Substitutions in an antibody Fv against a DUF6150 family protein

The target is a DUF6150 family protein from Alteromonadaceae, or possibly one domain of it.

Target sequence: MRVFQTFNQGEAHYIAYITQDVSQADLCVYITKNQGLAYGENRWFITNNKTQTDKTLFFGSRGSAQLVVCFVNSPALAGWQRNHPLQGKLCRF

Starting Fv: VH: EVQLVQSGPELKKPGASVKVSCKASGYTSTNATINWVRQAPGQGLEWMGWIDTGTGKTTYADDFKGRFVFSLDTSVSTAYLQISSLKAEDTAVYYCEREDDFINWGQGTLVTVSS VL: DIQVTQSPSSLSASVGDRVTITCITSTDIGTPLNWYQQKPGKVPKLLISGTKFLQPGVPSRFSGSGSGTDFTLTISSLQPEDVATYYCLQVDKPPRTFGQGTKVEIK

Predicted complex (target, then binder):
């Protein structure tokens, strides 16, 4: 998923909270530096450039977040940790 | 930048086994998936599966569940494909492909199975 | 499993012609579709990732388009060095699935 990071909560498709604790995450995400390799919901390319992004996210507080994410250092560790309403819908319009 | 060097060509008889190696050299700061891809002579590309270098977790395409085994030796940055009970239809070039923030291919390994 | 149907299986065109290769997936995959070039006797080379992202060093005459189920690789002006077999690969869900390939030749 190619993510435009916004600092304007009002324009975001989703508000996400970043946790360092995998046990609290809804979704573990692998960050790629190559936008062409940002496959599916579990591998993200994050940019401040709106061109050619799939979704706009605001990274905010836990209380406002629709999604709790943990960034991981291996693609095999990436994935949904629990059933979630956004599962299968993150990359779709 | 990562270079993948695969082991040399193999000539085997039916029923034998083969182990193809895929050694990564150069800088590798991240974990990756090592994909294995088969190409029979004059045929297209076929995804066999992958192994994750960080966890050792494997995924196999249905046609490759059984006689095909992926493994790692992380001490020498090497992935392996082992094929047991070789059949004539296993004759192919076998590629490894490392995927992290970049995609790098090995040069391929020809395995020939003939009586 | 996601089936990928690639067409045509082969084509012959003149230098300077516009060439179009199509891949159709059995389910909506969004955009995770890659294009590879394989020259005779060579290892496959990634041209385009994620439908439209041209890899470094790939000539700008190559472009990719589509989304969902219908994907296209275009060579705007065919050159002699473009003689190869081209493959798409869906990378949305395992098992990853290649198209059958398209052999491109010069007339």
């Amino acid at each position: 998923m190619r993510v435009f990071q916004t600092f304007n909560q009002g324009e975001a498709h989703y508000i996400a909270y970043i946790t360092q604790d995998v046990s609290q995450a809804d979704l573990c995400v692998y960050i790629t530096k190559n936008q062409g390799l940002a496959y599916g919901e579990n591998r993200w390319f994050i940019t401040n450039n709106k061109t050619q992004t799939d979704k706009t996210l605001f990274f905010g507080s836990r209380g406002s977040a629709q999604l709790v994410v943990c960034f991981v250092n291996s693609p095999a560790l990436a994935g949904w940790q629990r059933n979630h309403p956004l599962q299968g819908k993150l990359c779709r319009f | 930048e990562v270079q993948l060097v695969q082991s040399g060509p193999e000539l085997k008889k039916p029923g034998a086994s083969v182990k193809v190696s895929c050694k990564a050299s150069g800088y590798t700061s991240t974990n990756a998936t090592i994909n294995w891809v088969r190409q029979a002579p004059g045929q297209g590309l076929e995804w066999m599966g992958w192994i994750d270098t960080g966890t050792g977790k494997t995924t196999y395409a249905d046609d490759f569940k059984g006689r095909f085994v992926f493994s790692l030796d992380t001490s020498v940055s090497t992935a392996y494909l082992q094929i047991s009970s070789l059949k004539a239809e296993d004759t192919a070039v076998y590629y490894c492909e490392r995927e992290d923030d970049f995609i790098n291919w090995g040069q391929g390994t020809l395995v020939t199975v003939s009586s | 499993d996601i089936q990928v149907t690639q067409s045509p299986s082969s084509l012959s065109a003149s230098v300077g012609d516009r060439v179009t290769i199509t891949c159709i997936t059995s389910t909506d995959i969004g955009t995770p579709l890659n294009w590879y070039q394989q020259k005779p006797g060579k290892v496959p080379k990634l041209l385009i990732s994620g439908t439209k992202f041209l890899q470094p060093g790939v000539p700008s005459r190559f472009s990719g388009s589509g989304s969902g189920t219908d994907f296209t690789l275009t060579i705007s002006s065919l050159q002699p060095e473009d003689v190869a077999t081209y493959y798409c690969l869906q990378v949305d869900k395992p098992p990853r699935t290649f198209g059958q390939g398209t052999k491109v030749e010069i007339k």

The site takes in a stretch from Tyr30 to Arg43, much of it loop, and a second patch where Asn73 and Ser74 lead into the helical Pro75, Ala76 and Leu77. Arg92 lies in another loop. Binder residues carry H: or L: for the heavy or light chain, target residues have no prefix, and numbering is sequential along each chain. All structures and binding effects described here were computed, not measured. Each variant was made from, and compared with, the best design at that point, called the baseline.

1. The modeled complex suggested that L:N34D tightened binding relative to the starting design. In CDR-L1, L:Asn34 had hydrogen-bonded to Tyr39. The aspartate kept that bond and also packed against the tyrosine, while H:Glu99 gained a contact with Pro75. A carboxylate is a strong acceptor for a phenolic hydroxyl, which may account for the gain. This variant became the baseline.

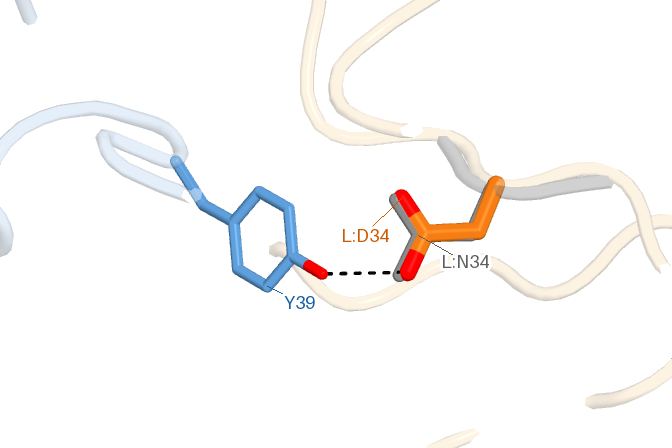
L:N34D beside Tyr39, with the old binder laid onto the new pose, the old side chain in gray, the new one in orange and the target in blue. Each close-up shows one of several predicted models, with close polar atoms joined by dashes; a bond that most other predictions lack is treated as absent in the text.

2. Predicted affinity after L:P32S turned out about the same. L:Pro32, also in CDR-L1, had rested against Tyr39. Serine preserved that contact and added a hydrogen bond to the backbone of Gly40, but the extra bond brought no clear benefit in this baseline, and the proline stayed.

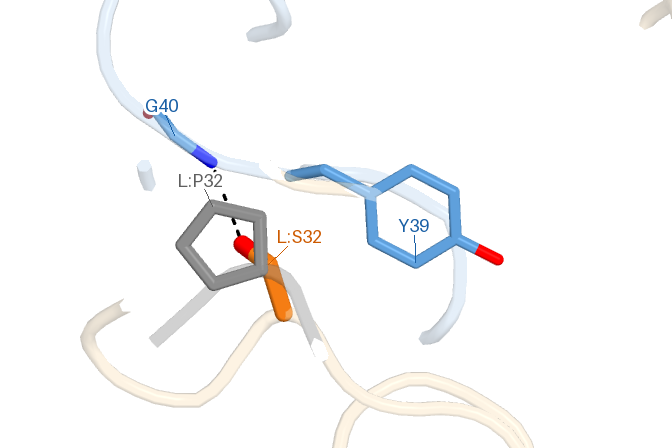
L:P32S with target Tyr39 and Gly40.

3. With H:D52I, predicted affinity was severely compromised. In CDR-H2, H:Asp52 had hydrogen-bonded to Ser74 and packed against Leu77. Isoleucine might suit a leucine neighbor, but its side chain cannot bond to a serine hydroxyl. The variant could not be placed reliably on the target, so its contacts were unknown, and it was dropped.

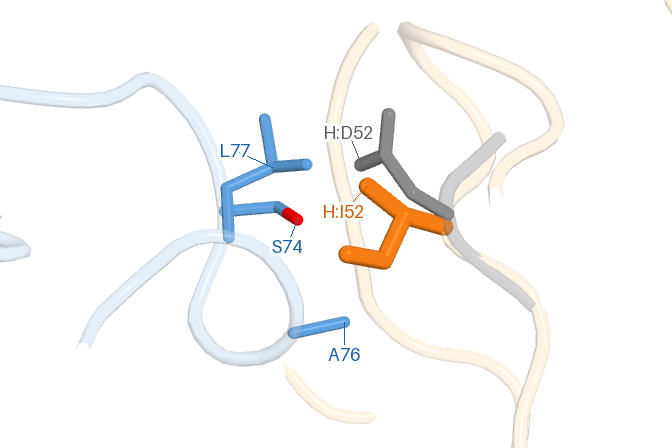
H:D52I laid onto the baseline pose, with Ser74, Ala76 and Leu77.

4. When H:D52S was applied, the hold on the target was predicted to weaken sharply. Again no trustworthy binding mode emerged. Since a small polar side chain failed as the hydrophobic one had, the position probably needed the reach or charge of the carboxylate that bonded to Ser74. H:Asp52 was retained.

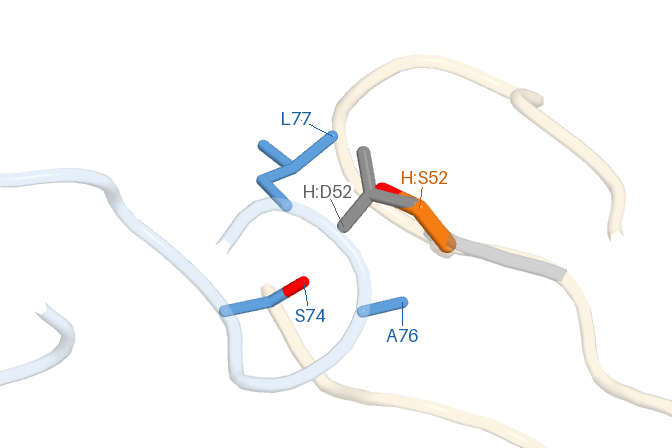
H:D52S laid onto the baseline pose, with Ser74, Ala76 and Leu77.

5. The complex bearing L:V91P was modeled as much tighter than the baseline. This CDR-L3 position packed against Tyr39 both as valine and as proline, and the neighboring L:Asp92 now joined it there. Proline restricts the backbone and stacks well on aromatic rings, so it may have held the loop in a shape that fitted the tyrosine better. The substitution was carried forward with L:N34D.

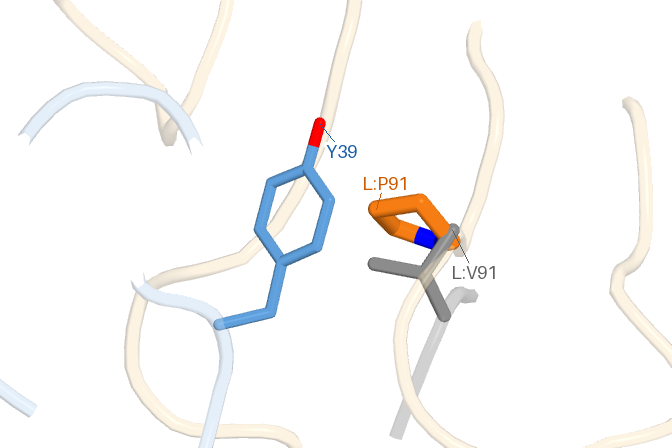
L:V91P with target Tyr39.

6. Introduced into this binder, H:T33N was a major setback for predicted binding. In CDR-H1, H:Thr33 had hydrogen-bonded to Ser74 and to the backbone of Ala76, while also packing on that alanine. Asparagine kept only the packing. H:Asp52 picked up a contact with Ala76, but H:Lys57 lost Leu77 and H:Glu99 lost Pro75. The longer amide apparently could not reproduce the geometry of the threonine hydroxyl, and it was rejected.

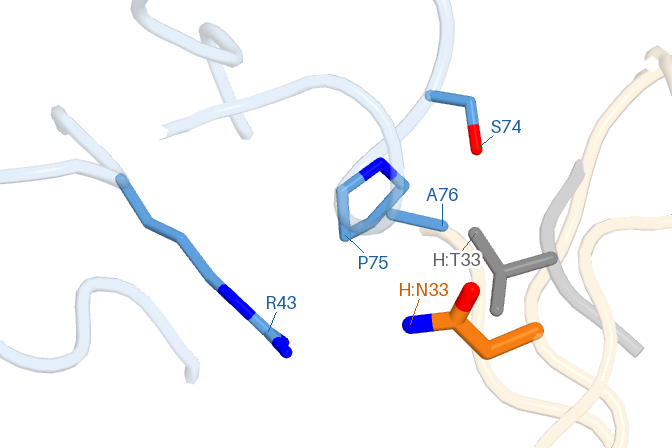
H:T33N with target Arg43, Ser74, Pro75 and Ala76.

7. The model suggested that L:F53Y left binding essentially unchanged. Either ring at this CDR-L2 position lay against Gln35 and Gly36. Glycine leaves its backbone open to a flat side chain, which both residues supplied, and the added hydroxyl found no hydrogen-bonding partner on the target. The baseline kept its phenylalanine.

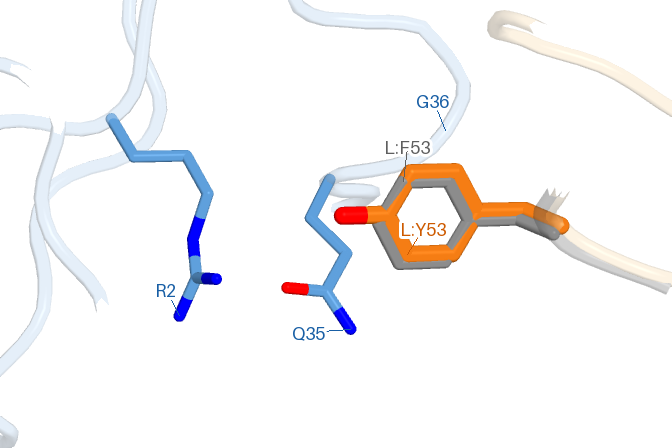
L:F53Y with target Arg2, Gln35 and Gly36.

8. Computed affinity following L:D28W came out little different. L:Asp28, in CDR-L1, had formed a salt bridge with Arg92 in the starting design but had no persistent target contact in this baseline. Tryptophan packed against Arg92, as indole rings often do with arginine. That contact seemed to be worth little, and the substitution was not adopted.

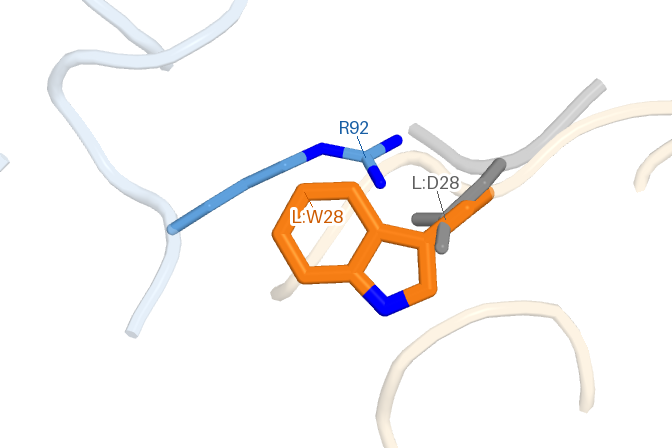
L:D28W with target Arg92.

9. With L:P32S, this time on the baseline containing L:Pro91, predicted affinity was improved. As in variant 2, serine retained the proline's packing on Tyr39 and added a hydrogen bond to the Gly40 backbone, so the contacts alone did not explain the different outcome. The two backgrounds differed only by L:V91P, which may have seated the light chain so that this bond counted for more. L:Ser32 entered the baseline.

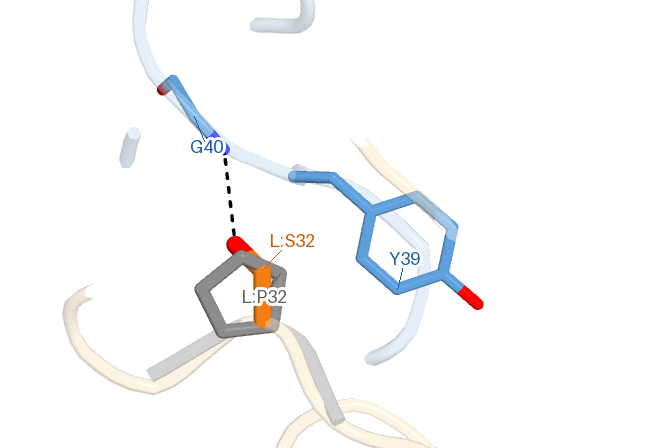
L:P32S with target Tyr39 and Gly40.

10. When L:R96E was applied, the interaction was expected to weaken greatly. L:Arg96, in CDR-L3, had sat close to the like charge of Arg43, yet glutamate made no stable contact with the target. Meanwhile H:Thr33 lost its bond to Ser74, H:Lys57 its contact with Leu77, and H:Asp101 its packing on Thr32. The arginine may have supported the arrangement of the heavy-chain loops, perhaps by balancing their acidic residues. It was left in place.

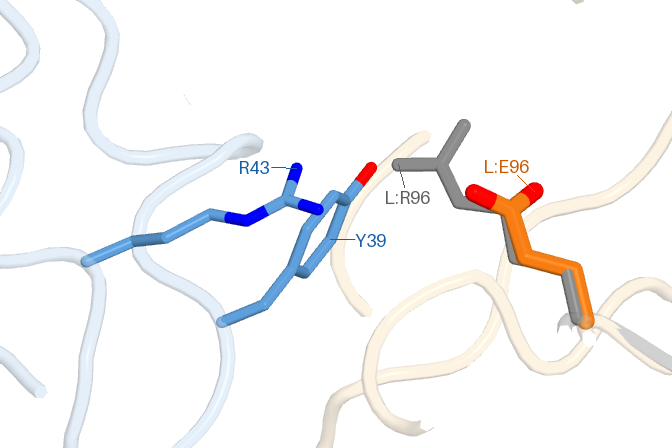
L:R96E with target Tyr39 and Arg43.

11. The complex with L:S32H was predicted to be far looser than the baseline. Like serine, histidine packed on Tyr39 and hydrogen-bonded to the Gly40 backbone, and it packed against Gly40 as well. These contacts gave no obvious reason for the loss. As both proline and serine had been accommodated, the imidazole may simply have been too bulky so near the target backbone. Serine remained.

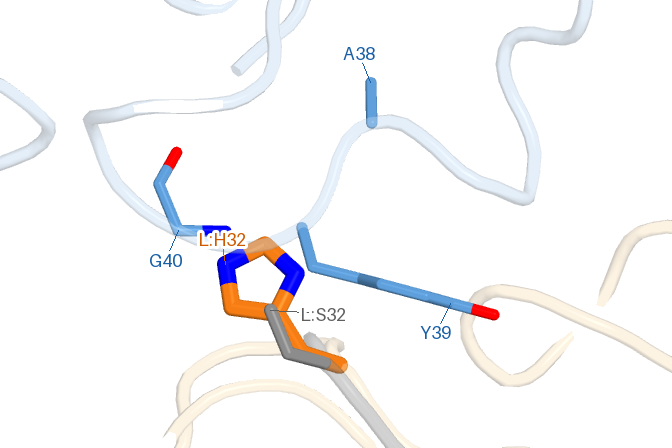
L:S32H with target Ala38, Tyr39 and Gly40.

12. In this binder, H:F102Y was a neutral change for predicted binding. The CDR-H3 phenylalanine only grazed Leu37, and tyrosine did the same. With the ring so little engaged, a hydroxyl presumably had nothing to gain or disturb at the interface. The baseline stood.

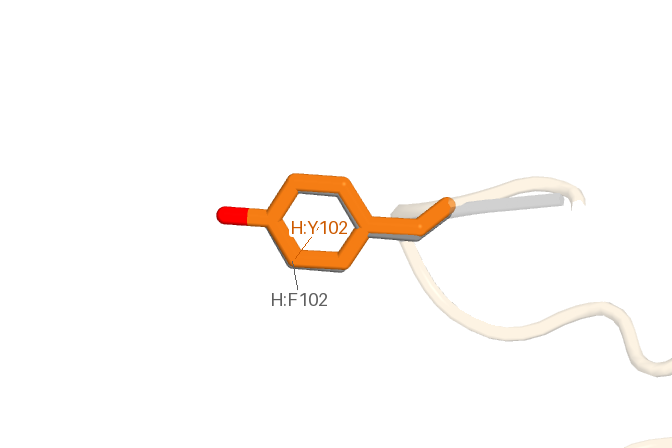
H:F102Y, with no target residue close enough to be drawn.

13. The modeled complex indicated that H:K57L made no real difference to binding. Both lysine and leucine at this CDR-H2 position packed against Leu77. The methylene groups of lysine probably already provided the nonpolar surface needed, with its charge contributing little. The leucine was not kept.

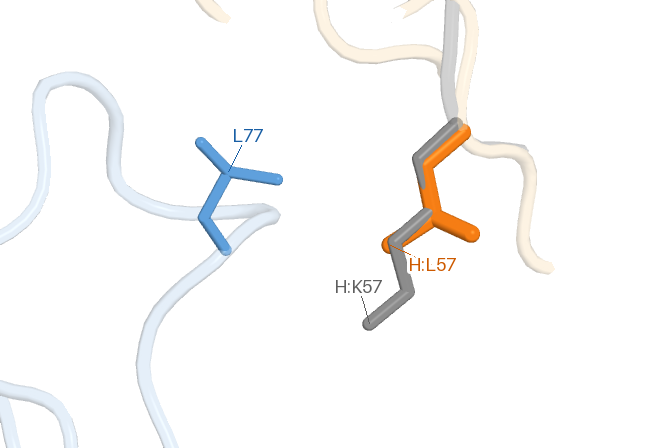
H:K57L with target Leu77.

14. Affinity following L:S49T was computed to be about level with the baseline. The framework residue L:Ser49 had packed on Gly36 and hydrogen-bonded to its backbone. Threonine did both and also touched Leu37. The shared hydroxyl seemed sufficient, with room for a methyl group but no clear reward for it, so serine stayed.

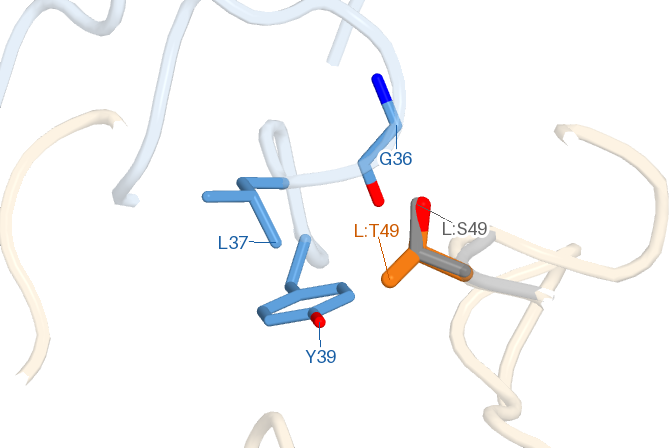
L:S49T with target Gly36, Leu37 and Tyr39.

15. With L:Q55E, predicted affinity was largely unaltered. L:Gln55, in CDR-L2, had made no lasting contact with the target. Glutamate just brushed Asn34, while L:Ser49 lost its hydrogen bond to Gly36. Either these effects offset each other or neither mattered much, and the substitution was set aside.

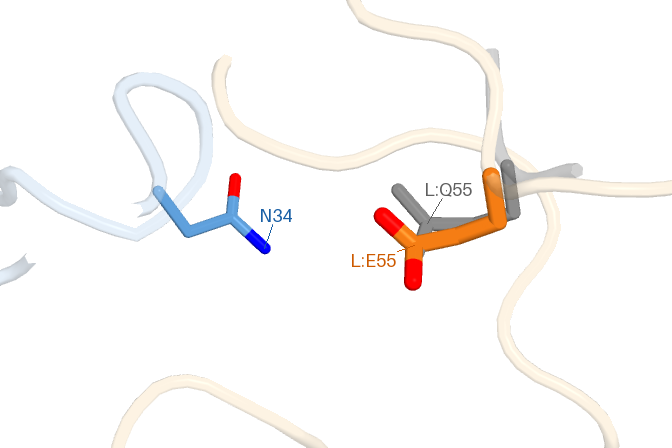
L:Q55E with target Asn34.

16. When H:D101Y was applied, binding was expected to persist much as before. In CDR-H3, H:Asp101 had hydrogen-bonded to Tyr30, Thr32 and the backbone of Lys33, and packed on Thr32 and Lys33. Tyrosine gave up those bonds but packed on all of these residues, and the bond from the binder's backbone to target Asn34 survived. Aromatic packing plausibly compensated for the lost polar contacts. The aspartate was retained.

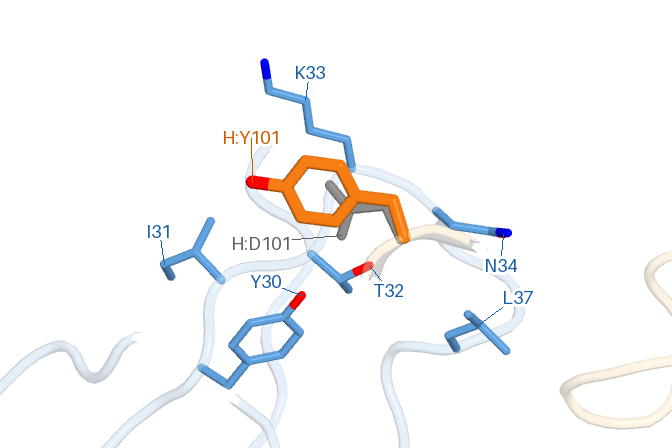
H:D101Y with target Tyr30, Ile31, Thr32, Lys33, Asn34 and Leu37.

The best design overall was variant 9, carrying L:P32S/N34D/V91P with an unchanged heavy chain. Its interface was modeled with confidence, and it was predicted to bind far better than the starting Fv.

Final Fv: VH: EVQLVQSGPELKKPGASVKVSCKASGYTSTNATINWVRQAPGQGLEWMGWIDTGTGKTTYADDFKGRFVFSLDTSVSTAYLQISSLKAEDTAVYYCEREDDFINWGQGTLVTVSS VL: DIQVTQSPSSLSASVGDRVTITCITSTDIGTSLDWYQQKPGKVPKLLISGTKFLQPGVPSRFSGSGSGTDFTLTISSLQPEDVATYYCLQPDKPPRTFGQGTKVEIK

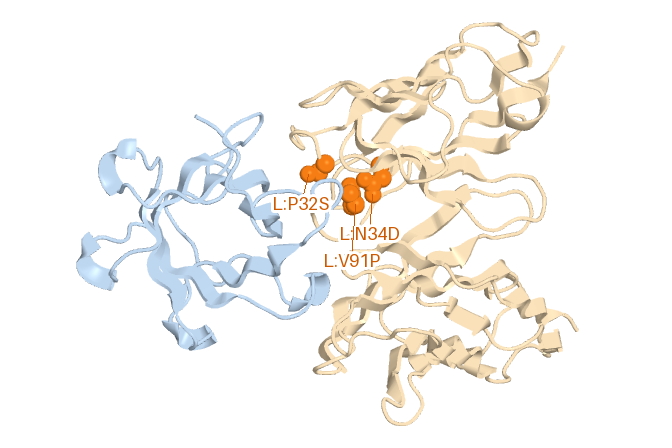
The final complex, with the target in pale blue, the binder in pale orange and the side chains that differ from the start as orange spheres.

The predictions favored a close fit around target Tyr39, where every adopted substitution lay. That meant aspartate at L:34 to hydrogen-bond to the tyrosine, proline at L:91 to pack against it, and a small serine at L:32 to reach the Gly40 backbone, the last helping only once L:Pro91 was present. On the patch from Ser74 to Leu77, they favored precise polar contacts from H:Thr33 and H:Asp52. H:Glu99 paired with Arg43 and H:Ile103 packed on Leu37, although neither was varied.

Elsewhere the models allowed more freedom: either aromatic ring at L:53 against Gln35 and Gly36, serine or threonine at L:49, lysine or leucine at H:57 against Leu77, and aspartate or tyrosine at H:101. Added contacts with Arg92 or Leu37 offered no clear predicted gain. The changes they disfavored were replacing the residues that bonded to Ser74, putting a bulky histidine at L:32, and reversing the charge of L:Arg96, however unpromising it looked beside Arg43.